# Designing a minibinder for a Bosea DUF6968 protein

A tyrosine on a β-strand is the landmark of this site, with a loop on one side and helices nearby. It belongs to the target, a DUF6968 domain-containing protein from Bosea, shown here as what may be a single domain. Every structure and binding outcome below is computed, and none is measured.

Target sequence: MIIIQRSLTYKVAAASVEIPITVHLPQHGKHDWSCAYDIAWPDGTRHGFGYGIDSTQALLLALHAIGTDIYTSDYHQSGQLYWERPGQGYGFPVPRTIRDLLIGEDARLFG

Starting binder, 76 residues: MSEEDRRNIEIVAGRLKKKFPEADELEEFEKHKEEIKKIAAEDLGREITEKDMYLIRFGFESGQGVEILKRIKEER

In silico complex, binder last:
């Protein structure tokens, strides 16, 4: 069940490609909770998870994992990836130890 | 980066976290950074980039690599 959706825009020469990001309803597993997410990169979809002791922590860690995946991607490093407007970040947090990657509004809100 | 490569980094981060349990703090991670990099390069069979190190730091801080290892063990 999809509970969160956001599309990023990736500029390729004169065209733009949408990159959907989806987060699924946290699931209670054998020992903890898992929250699946997908980032539909043009060269292959990322299928990741956030794991936590409850649904809140699993969701939060999934969002942090998404932020980390975006900022470490070649798409971000190209300077051609954006949400809404270039240079404003993507609206996903990252863990404290990697906040030096944040740009724009992400740096203001999560830095 | 391939999905397999990304997963291998998560697994390696989990193994490294068990070896360096205090390194979820940035200062402690930096103290062990060169050793972490060497072990990661050995385990992955390739050079470790800055991106790889950020992904390893994520695994350390989040505990995700340890959880991934635990789940792999249970799927047998």
């Amino acid at each position: 069940m999809i509970i969160i959706q956001r599309s990023l825009t990736y500029k390729v020469a004169a065209a733009s490609v949408e990159i959907p990001i989806t987060v699924h309803l946290p699931q209670h597993g054998k020992h903890d909770w898992s929250c699946a997410y997908d980032i539909a990169w043009p060269d292959g979809t990322r299928h990741g998870f956030g794991y936590g002791i409850d649904s809140t922590q699993a969701l939060l860690l999934a969002l942090h994992a998404i932020g980390t995946d975006i900022y470490t991607s070649d798409y971000h490093q190209s300077g051609q990836l954006y949400w809404e407007r270039p240079g404003q970040g993507y609206g996903f947090p990252v863990p404290r130890t990697i906040r030096d990657l944040l740009i724009g509004e992400d740096a203001r809100l999560f830095g | 980066m391939s999905e397999e490569d990304r997963r291998n980094i998560e697994i390696v981060a989990g193994r490294l976290k068990k070896k360096f349990p205090e390194a979820d703090e940035l200062e402690e991670f930096e103290k062990h950074k060169e050793e972490i990099k060497k072990i990661a390069a050995e385990d992955l069979g390739r050079e470790i980039t800055e991106k790889d190190m950020y992904l390893i730091r994520f695994g350390f801080e989040s505990g995700q690599g340890v959880e991934i290892l635990k789940r792999i063990k249970e799927e047998r």

The binder's first helix lies by target Arg46, its third crosses the target's helices, and its fourth meets that tyrosine, Tyr51. Each variant is built on the best design so far and compared with it. Changes always refer to binder residues.

## Tyr54→Ala + Glu61→Gln

Which way does predicted affinity move with Tyr54→Ala + Glu61→Gln?

Result: Sharply downward, and no reliable pose emerges. In helix 3, Tyr54 lies against target Ile98 and Leu101 and hydrogen-bonds to Asp100, while Glu61 hydrogen-bonds to the backbone of target Arg96 and Thr97. Removing both the ring and the charge may undo this anchorage. The starting design stays.

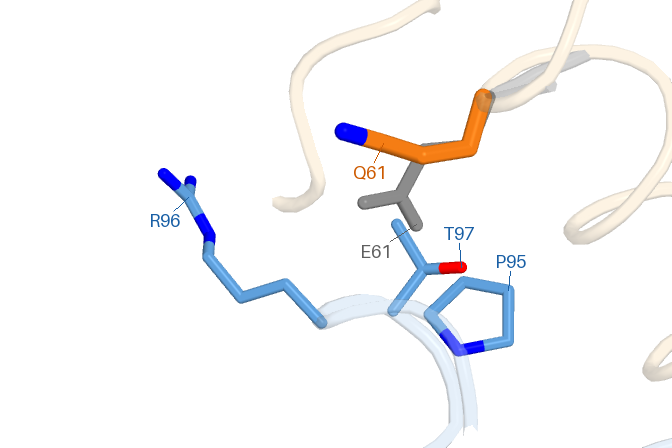
Glu61→Gln beside target Pro95, Arg96 and Thr97, with the old side chain gray, the new one orange and target residues blue. Throughout, dashed lines are the polar contacts of just the one model drawn; only those that persist from model to model count as bonds in the text.

## Ile68→Val + Lys70→Gly

What does Ile68→Val + Lys70→Gly do to the modelled interaction?

Result: It loosens it, leaving the pose uncertain. Ile68 in helix 4 rests on target Tyr51, whereas Lys70 has no consistent partner. Valine may cover the ring less well, and glycine may destabilize the helix. Neither change is kept.

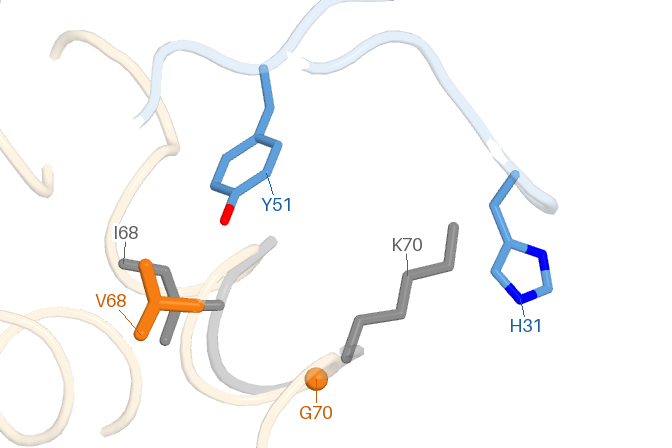
Ile68→Val + Lys70→Gly with target His31 and Tyr51.

## Glu10→Trp + Phe58→Thr

If the best design so far acquires Glu10→Trp + Phe58→Thr, where would predicted binding go?

Result: Far downward, most likely, with no dependable pose. Glu10 in helix 1 forms a salt bridge with target Arg46, and Phe58 in helix 3 nestles among target His64, Ala65, Thr68 and Pro95. Tryptophan cannot supply the charge, and threonine is probably too small for that patch. Both are dropped.

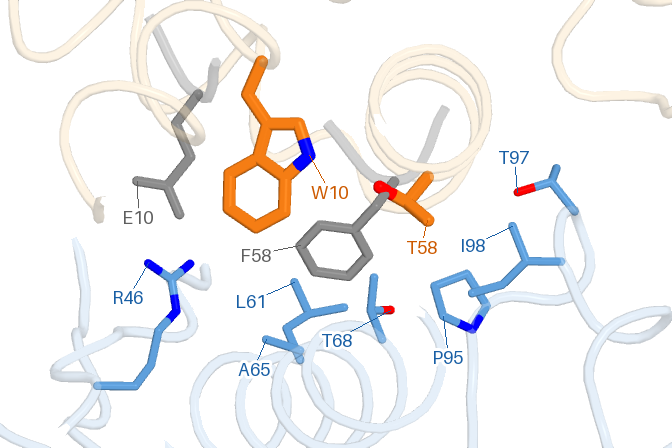
Glu10→Trp + Phe58→Thr with target Arg46, Ala65, Thr68 and Pro95.

## Gln64→Lys + Lys70→Ile

Is the Gln64→Lys + Lys70→Ile variant predicted to be a weaker or stronger partner?

Result: Much weaker, it appears, and its placement is unresolved. Gln64 in helix 4 touches target Tyr51 and hydrogen-bonds to its backbone. Lysine may be a poor substitute for that neutral amide, though the change at position 70 could also contribute. The starting design stands.

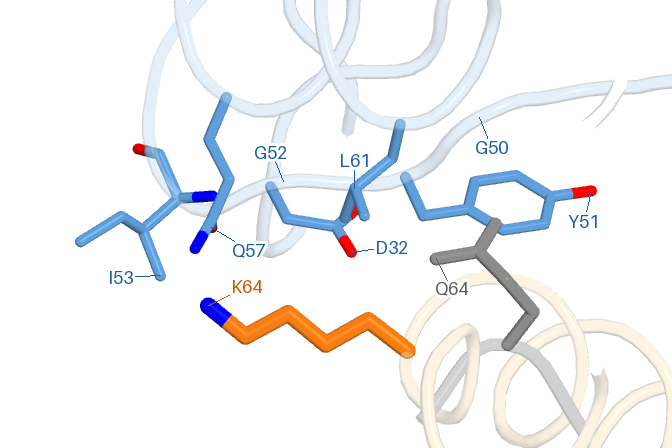
Gln64→Lys, laid onto the earlier design's pose, near target Gly50, Tyr51 and Gly52.

## Arg6→Tyr + Glu67→Ile

Which direction does computed affinity take with Arg6→Tyr + Glu67→Ile?

Result: Upward. Arg6 in helix 1 sits near the positive target Arg46, and Glu67 in helix 4 near the negative target Asp32. Tyr6 keeps the contact with Arg46 without the like charge, while Ile67 spreads over target Asp32, Tyr51 and Gly52. Binder Tyr54 also gains contact with target Thr72, and binder Ser62 with target Leu61.

Relieved repulsion and better packing plausibly outweigh the lost salt bridges, from binder Arg6, Glu10 and Lys51 to target Asp69, Arg46 and Asp74 respectively. Both changes carry forward, and their separate shares are unknown.

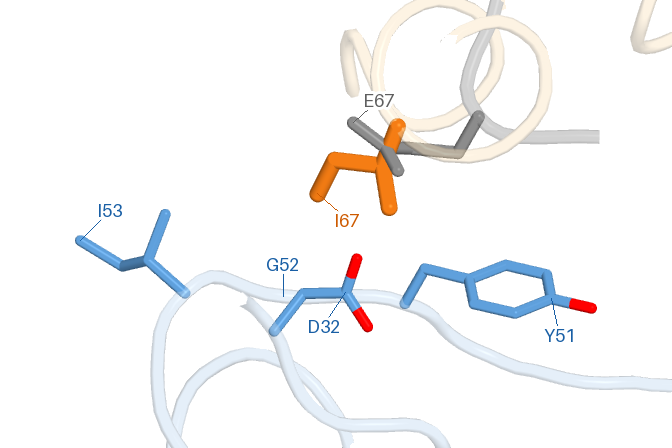
Glu67→Ile against target Asp32, Tyr51 and Gly52.

## Glu3→Gln + Tyr6→Lys

How does Glu3→Gln + Tyr6→Lys affect the predicted interaction?

Result: It loosens it greatly. In helix 1, Gln3 still hydrogen-bonds to the target strand but gives up Glu3's salt bridge with target Arg46. Lys6 pairs with target Asp69, yet puts positive charge back beside Arg46. The packing recently gained by binder Tyr54 and Ser62 also disappears. The charge balance around Arg46 is a likely cause, and the variant is set aside.

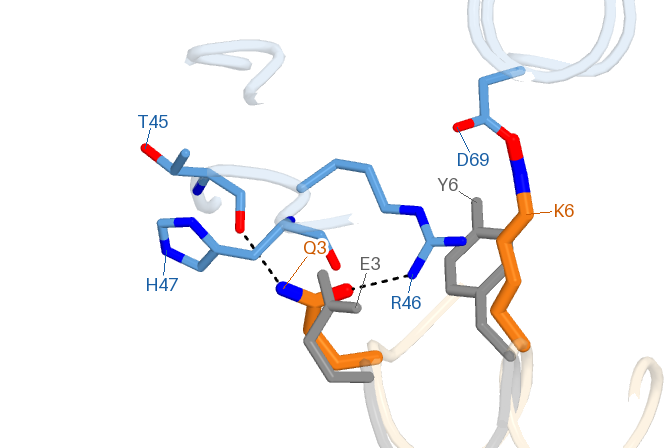
Glu3→Gln + Tyr6→Lys with target Thr45, Arg46, His47 and Asp69.

## Tyr6→Leu + Tyr54→His

Suppose the best design so far takes on Tyr6→Leu + Tyr54→His: how would modelled binding shift?

Result: Steeply downward, most likely, without a trustworthy pose. Tyr6 leans on target Arg46, and Tyr54 spans target Thr72, Ile98, Asp100 and Leu101. Smaller side chains may cover these surfaces poorly, but the blame cannot be divided. Both tyrosines stay.

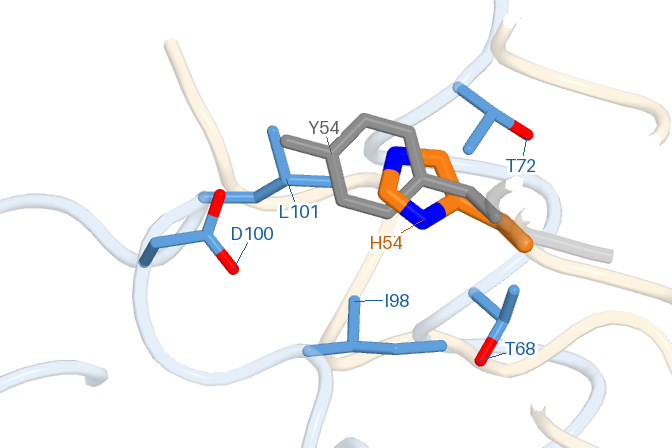
Tyr54→His, laid onto the earlier design's pose, near target Thr72, Ile98, Asp100 and Leu101.

## Phe60→Leu + Val66→Pro

Does Phe60→Leu + Val66→Pro make a weaker or stronger predicted partner?

Result: Much stronger, it appears. Neither position 60 in helix 3 nor position 66 in helix 4 touches the target consistently, before or after, so contacts do not explain the gain. Leucine may alter the binder's internal packing, and proline, often tolerated in a helix's first turn, may steady the start of helix 4. This variant becomes the best design so far.

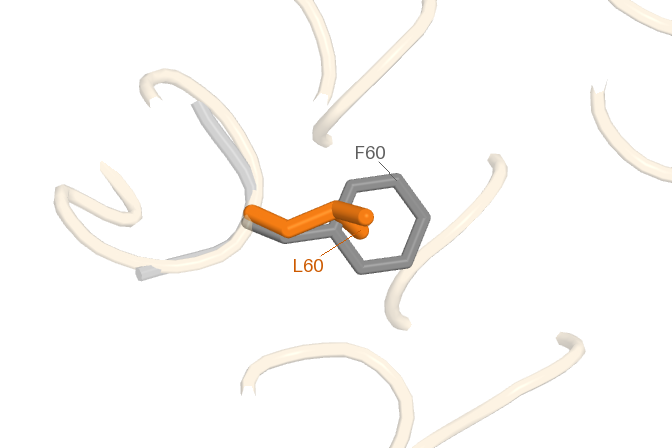
Phe60→Leu, with no target residue close enough to be drawn.

## Lys51→His + Ile67→Thr

Where does predicted affinity go with Lys51→His + Ile67→Thr?

Result: Far downward. Binder His51 in helix 3 keeps lysine's contact with target Thr72 and adds a hydrogen bond to it. Thr67 still reaches target Tyr51 but loses Asp32 and Gly52. The smaller, more polar threonine may cost more than the new bond returns. Neither change is kept.

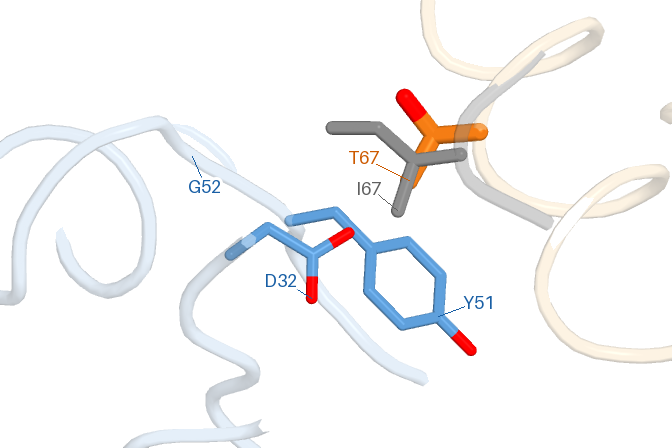
Ile67→Thr beside target Asp32, Tyr51 and Gly52.

## Ser62→Asp + Ile67→Leu

What effect does Ser62→Asp + Ile67→Leu have on the computed interaction?

Result: It loosens it considerably. Ser62 in helix 3 sits against target Leu61, which Asp62 only grazes, and a charge is probably unwelcome by that nonpolar side chain. Leu67 retains only target Tyr51, suggesting that isoleucine's shape matters. Binder Glu61 also loses its packing against target Thr97. The pair is discarded.

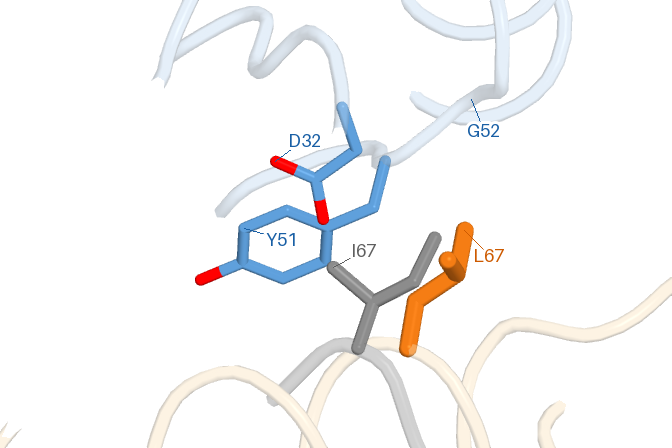
Ile67→Leu with target Asp32, Tyr51 and Gly52.

## Glu3→Ile + Tyr54→His

With Glu3→Ile + Tyr54→His added to the best design so far, which way would predicted binding move?

Result: A long way down, most likely. Ile3 merely brushes target His47, losing both the hydrogen bond to its backbone and the salt bridge with target Arg46. His54 still contacts target Thr72, Ile98 and Leu101 but makes no hydrogen bond to Asp100, perhaps because it is shorter than tyrosine. Neither change carries forward.

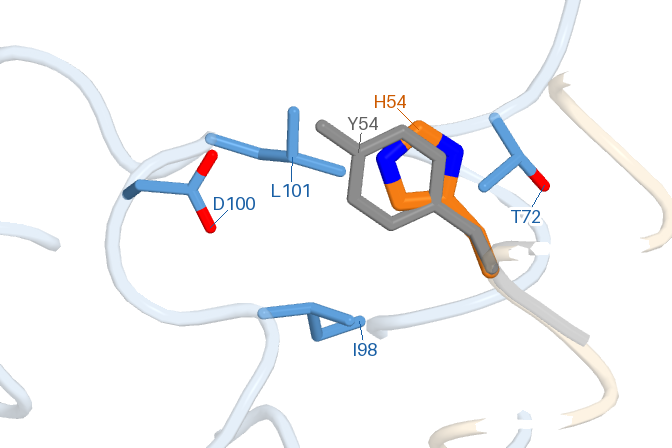
Tyr54→His among target Thr72, Ile98, Asp100 and Leu101.

## Glu3→Lys + Glu61→Met

Is the Glu3→Lys + Glu61→Met variant expected to bind more weakly or more strongly?

Result: Far more weakly, it appears. Lys3 loses target Arg46, whose charge it now shares, and scarcely reaches His47. Met61 stays against target Pro95 and Arg96 but loses the hydrogen bonds to Arg96 and Thr97. Backbone NH groups at the start of a helix generally suit a carboxylate, which may explain glutamate's fit here. Both glutamates remain.

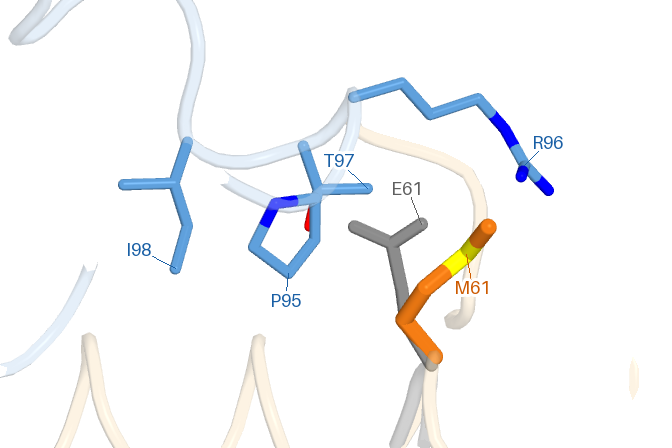
Glu61→Met beside target Pro95, Arg96 and Thr97.

## Arg71→His + Glu74→Asn

In which direction does Arg71→His + Glu74→Asn move modelled affinity?

Result: Downward. In helix 4, His71 still touches target Tyr51 but replaces arginine's salt bridge to target Asp32 with a hydrogen bond, probably a weaker link. Asn74 loses glutamate's faint contact with target Lys30 and His31. Binder Ser62 also slips off target Leu61, and binder Ile67 off target Gly52. The variant is dropped.

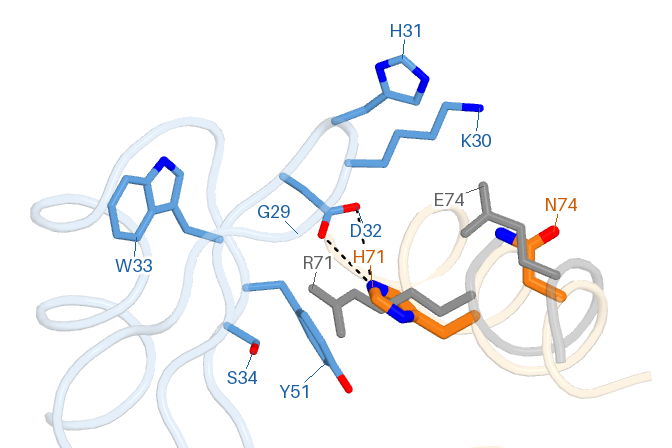
Arg71→His + Glu74→Asn with target Lys30, His31, Asp32 and Tyr51.

## Arg57→Ile + Phe58→Leu

What does Arg57→Ile + Phe58→Leu do to the predicted interaction?

Result: It loosens it severely, and no convincing pose is found. Arg57 in helix 3 pairs with target Asp100 and hydrogen-bonds to the backbone of Thr97, roles an isoleucine side chain cannot fill. Leu58 is nonpolar but may lack the breadth to cover target His64, Ala65, Thr68 and Pro95. Neither change stays.

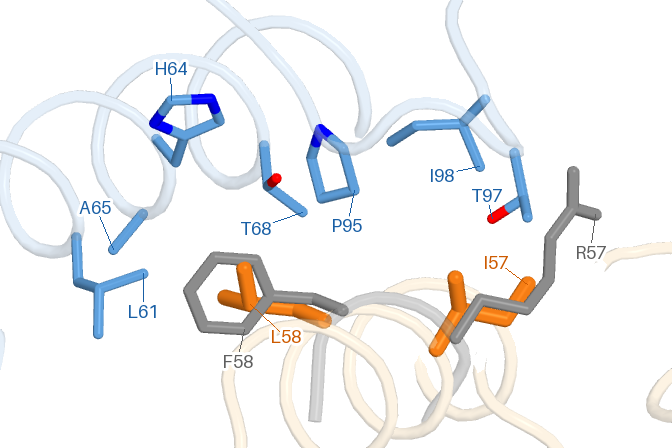
Arg57→Ile + Phe58→Leu near target His64, Ala65, Thr68, Pro95 and Thr97.

## Glu61→Asp + Ile68→Leu

If the best design so far gains Glu61→Asp + Ile68→Leu, where would computed binding head?

Result: Sharply downward, most likely. Asp61 keeps the hydrogen bonds to target Arg96 and Thr97 and adds a salt bridge with Arg96, though it packs only against Pro95. Leu68 still meets target Tyr51. The contacts do not readily explain so large a drop, although the shorter acid or the shifted branch may fit less snugly. Both changes are left behind.

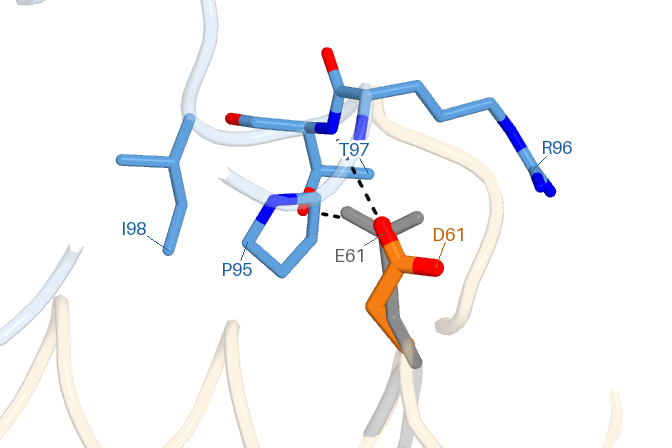
Glu61→Asp with target Pro95, Arg96 and Thr97.

## Glu3→His + Arg71→Gln

Is the Glu3→His + Arg71→Gln variant a weaker or stronger partner in the prediction?

Result: Much weaker, it appears. His3 keeps the backbone hydrogen bond to target His47 and touches Phe49, while Gln71 stays on target Tyr51. However, the salt bridges to target Arg46 and Asp32 vanish, as does binder Tyr54's hydrogen bond to target Asp100. Polarity without charge seems insufficient, and the variant is not kept.

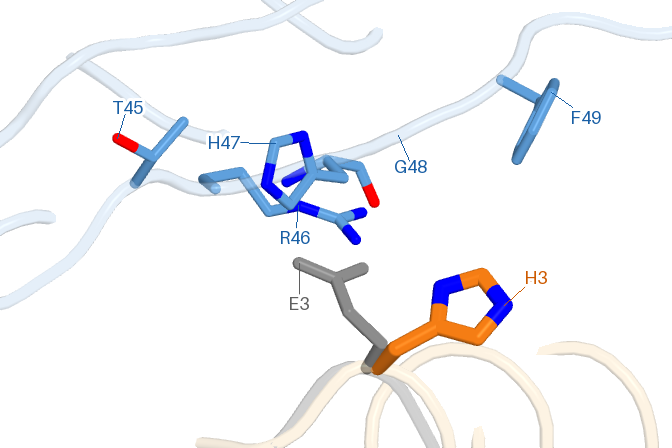
Glu3→His near target Arg46, His47 and Phe49.

## Lys51→Gln + Gln64→Leu

Which way does Lys51→Gln + Gln64→Leu shift expected affinity?

Result: Far downward, with the pose in doubt. Binder Lys51 rests on target Thr72, and Gln64 hydrogen-bonds to the backbone of target Tyr51. Leucine's side chain cannot make that bond. The earlier Gln64→Lys variant also lacked a reliable pose, which hints that the amide matters, though both variants carry a second change. The pair is dropped.

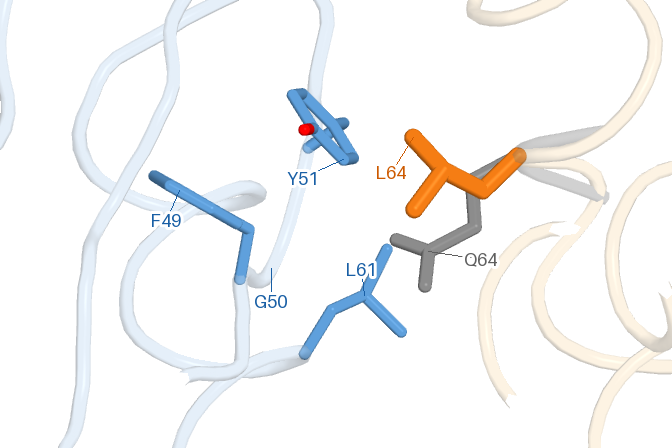
Gln64→Leu, laid onto the earlier design's pose, near target Phe49, Gly50 and Tyr51.

## Glu25→Phe + Arg57→Asp

How does the modelled interaction respond to Glu25→Phe + Arg57→Asp?

Result: It loosens greatly, and the binder's position is unclear. Glu25, in a binder loop, pairs with target Arg96, and Arg57 with target Asp100. Phenylalanine removes the first charge, while aspartate reverses the second and probably invites repulsion. Neither change is retained.

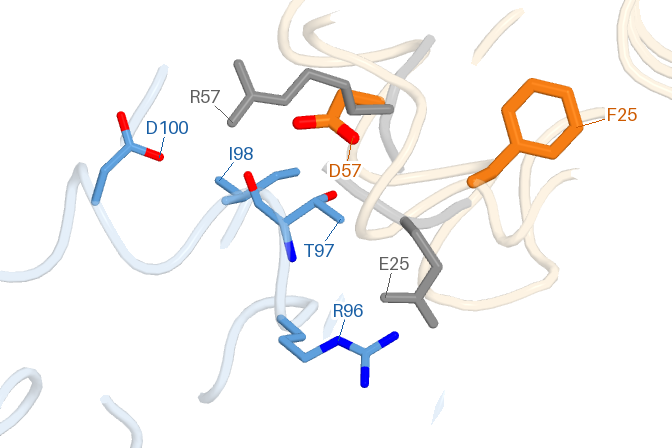
Glu25→Phe + Arg57→Asp, laid onto the earlier design's pose, with target Arg96, Thr97 and Asp100.

## Tyr54→Leu + Ile67→Met

Were the best design so far to acquire Tyr54→Leu + Ile67→Met, how would predicted binding move?

Result: Downward, most likely. Leu54 keeps target Thr72 and Leu101 but loses Ile98 and the hydrogen bond to Asp100. Met67 holds target Tyr51 and Gly52 but not Asp32. Binder Glu61 gains a salt bridge with target Arg96, while binder Arg57 loses its own with target Asp100. Partial nonpolar coverage seems not to be enough, and the variant is set aside.

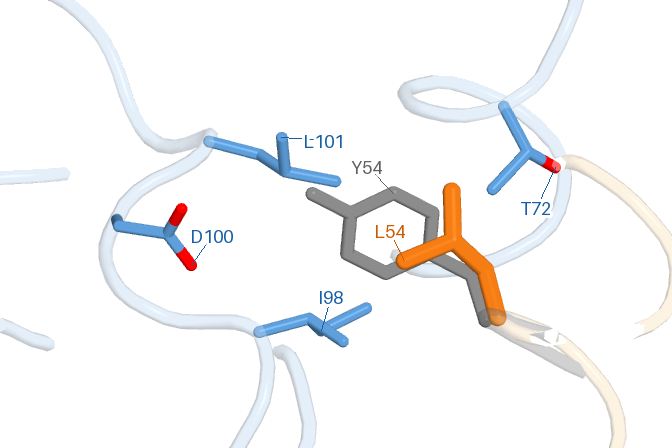
Tyr54→Leu among target Thr72, Ile98, Asp100 and Leu101.

## What does this target want from a binder?

The best design overall carries Arg6→Tyr + Phe60→Leu + Val66→Pro + Glu67→Ile. It is predicted to bind far better than the start, with a confidently modelled interface.

Final sequence: MSEEDYRNIEIVAGRLKKKFPEADELEEFEKHKEEIKKIAAEDLGREITEKDMYLIRFGLESGQGPIILKRIKEER

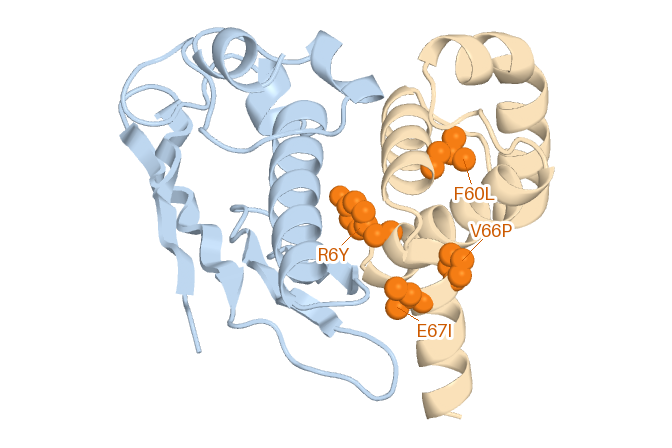
The whole final complex, with the target pale blue, the binder pale orange and side chains that differ from the start as orange spheres.

Every variant changes a pair of residues, so preferences at single positions are inferences.

On helix 3, the predictions favor aromatic side chains: Phe58 on the patch around target Ala65 and Pro95, and Tyr54 across target Ile98 and Leu101, with a hydroxyl for Asp100. They also favor a long acid, Glu61, at the backbone of target Arg96 and Thr97, and a small neutral Ser62 by target Leu61.

Around target Tyr51, they favor Gln64's amide for the backbone and isoleucines at binder positions 67 and 68 for packing. Away from the interface, Leu60 and Pro66 are favored together, for reasons the contacts leave open.

Among the charges, they favor binder Glu3 and a neutral Tyr6 by target Arg46, binder Glu25 by target Arg96, binder Arg57 by target Asp100, and binder Arg71 by target Asp32. They argue against like charges beside those target residues, smaller replacements for the aromatic anchors, and the assumption that a similar side chain or an extra salt bridge will preserve the fit.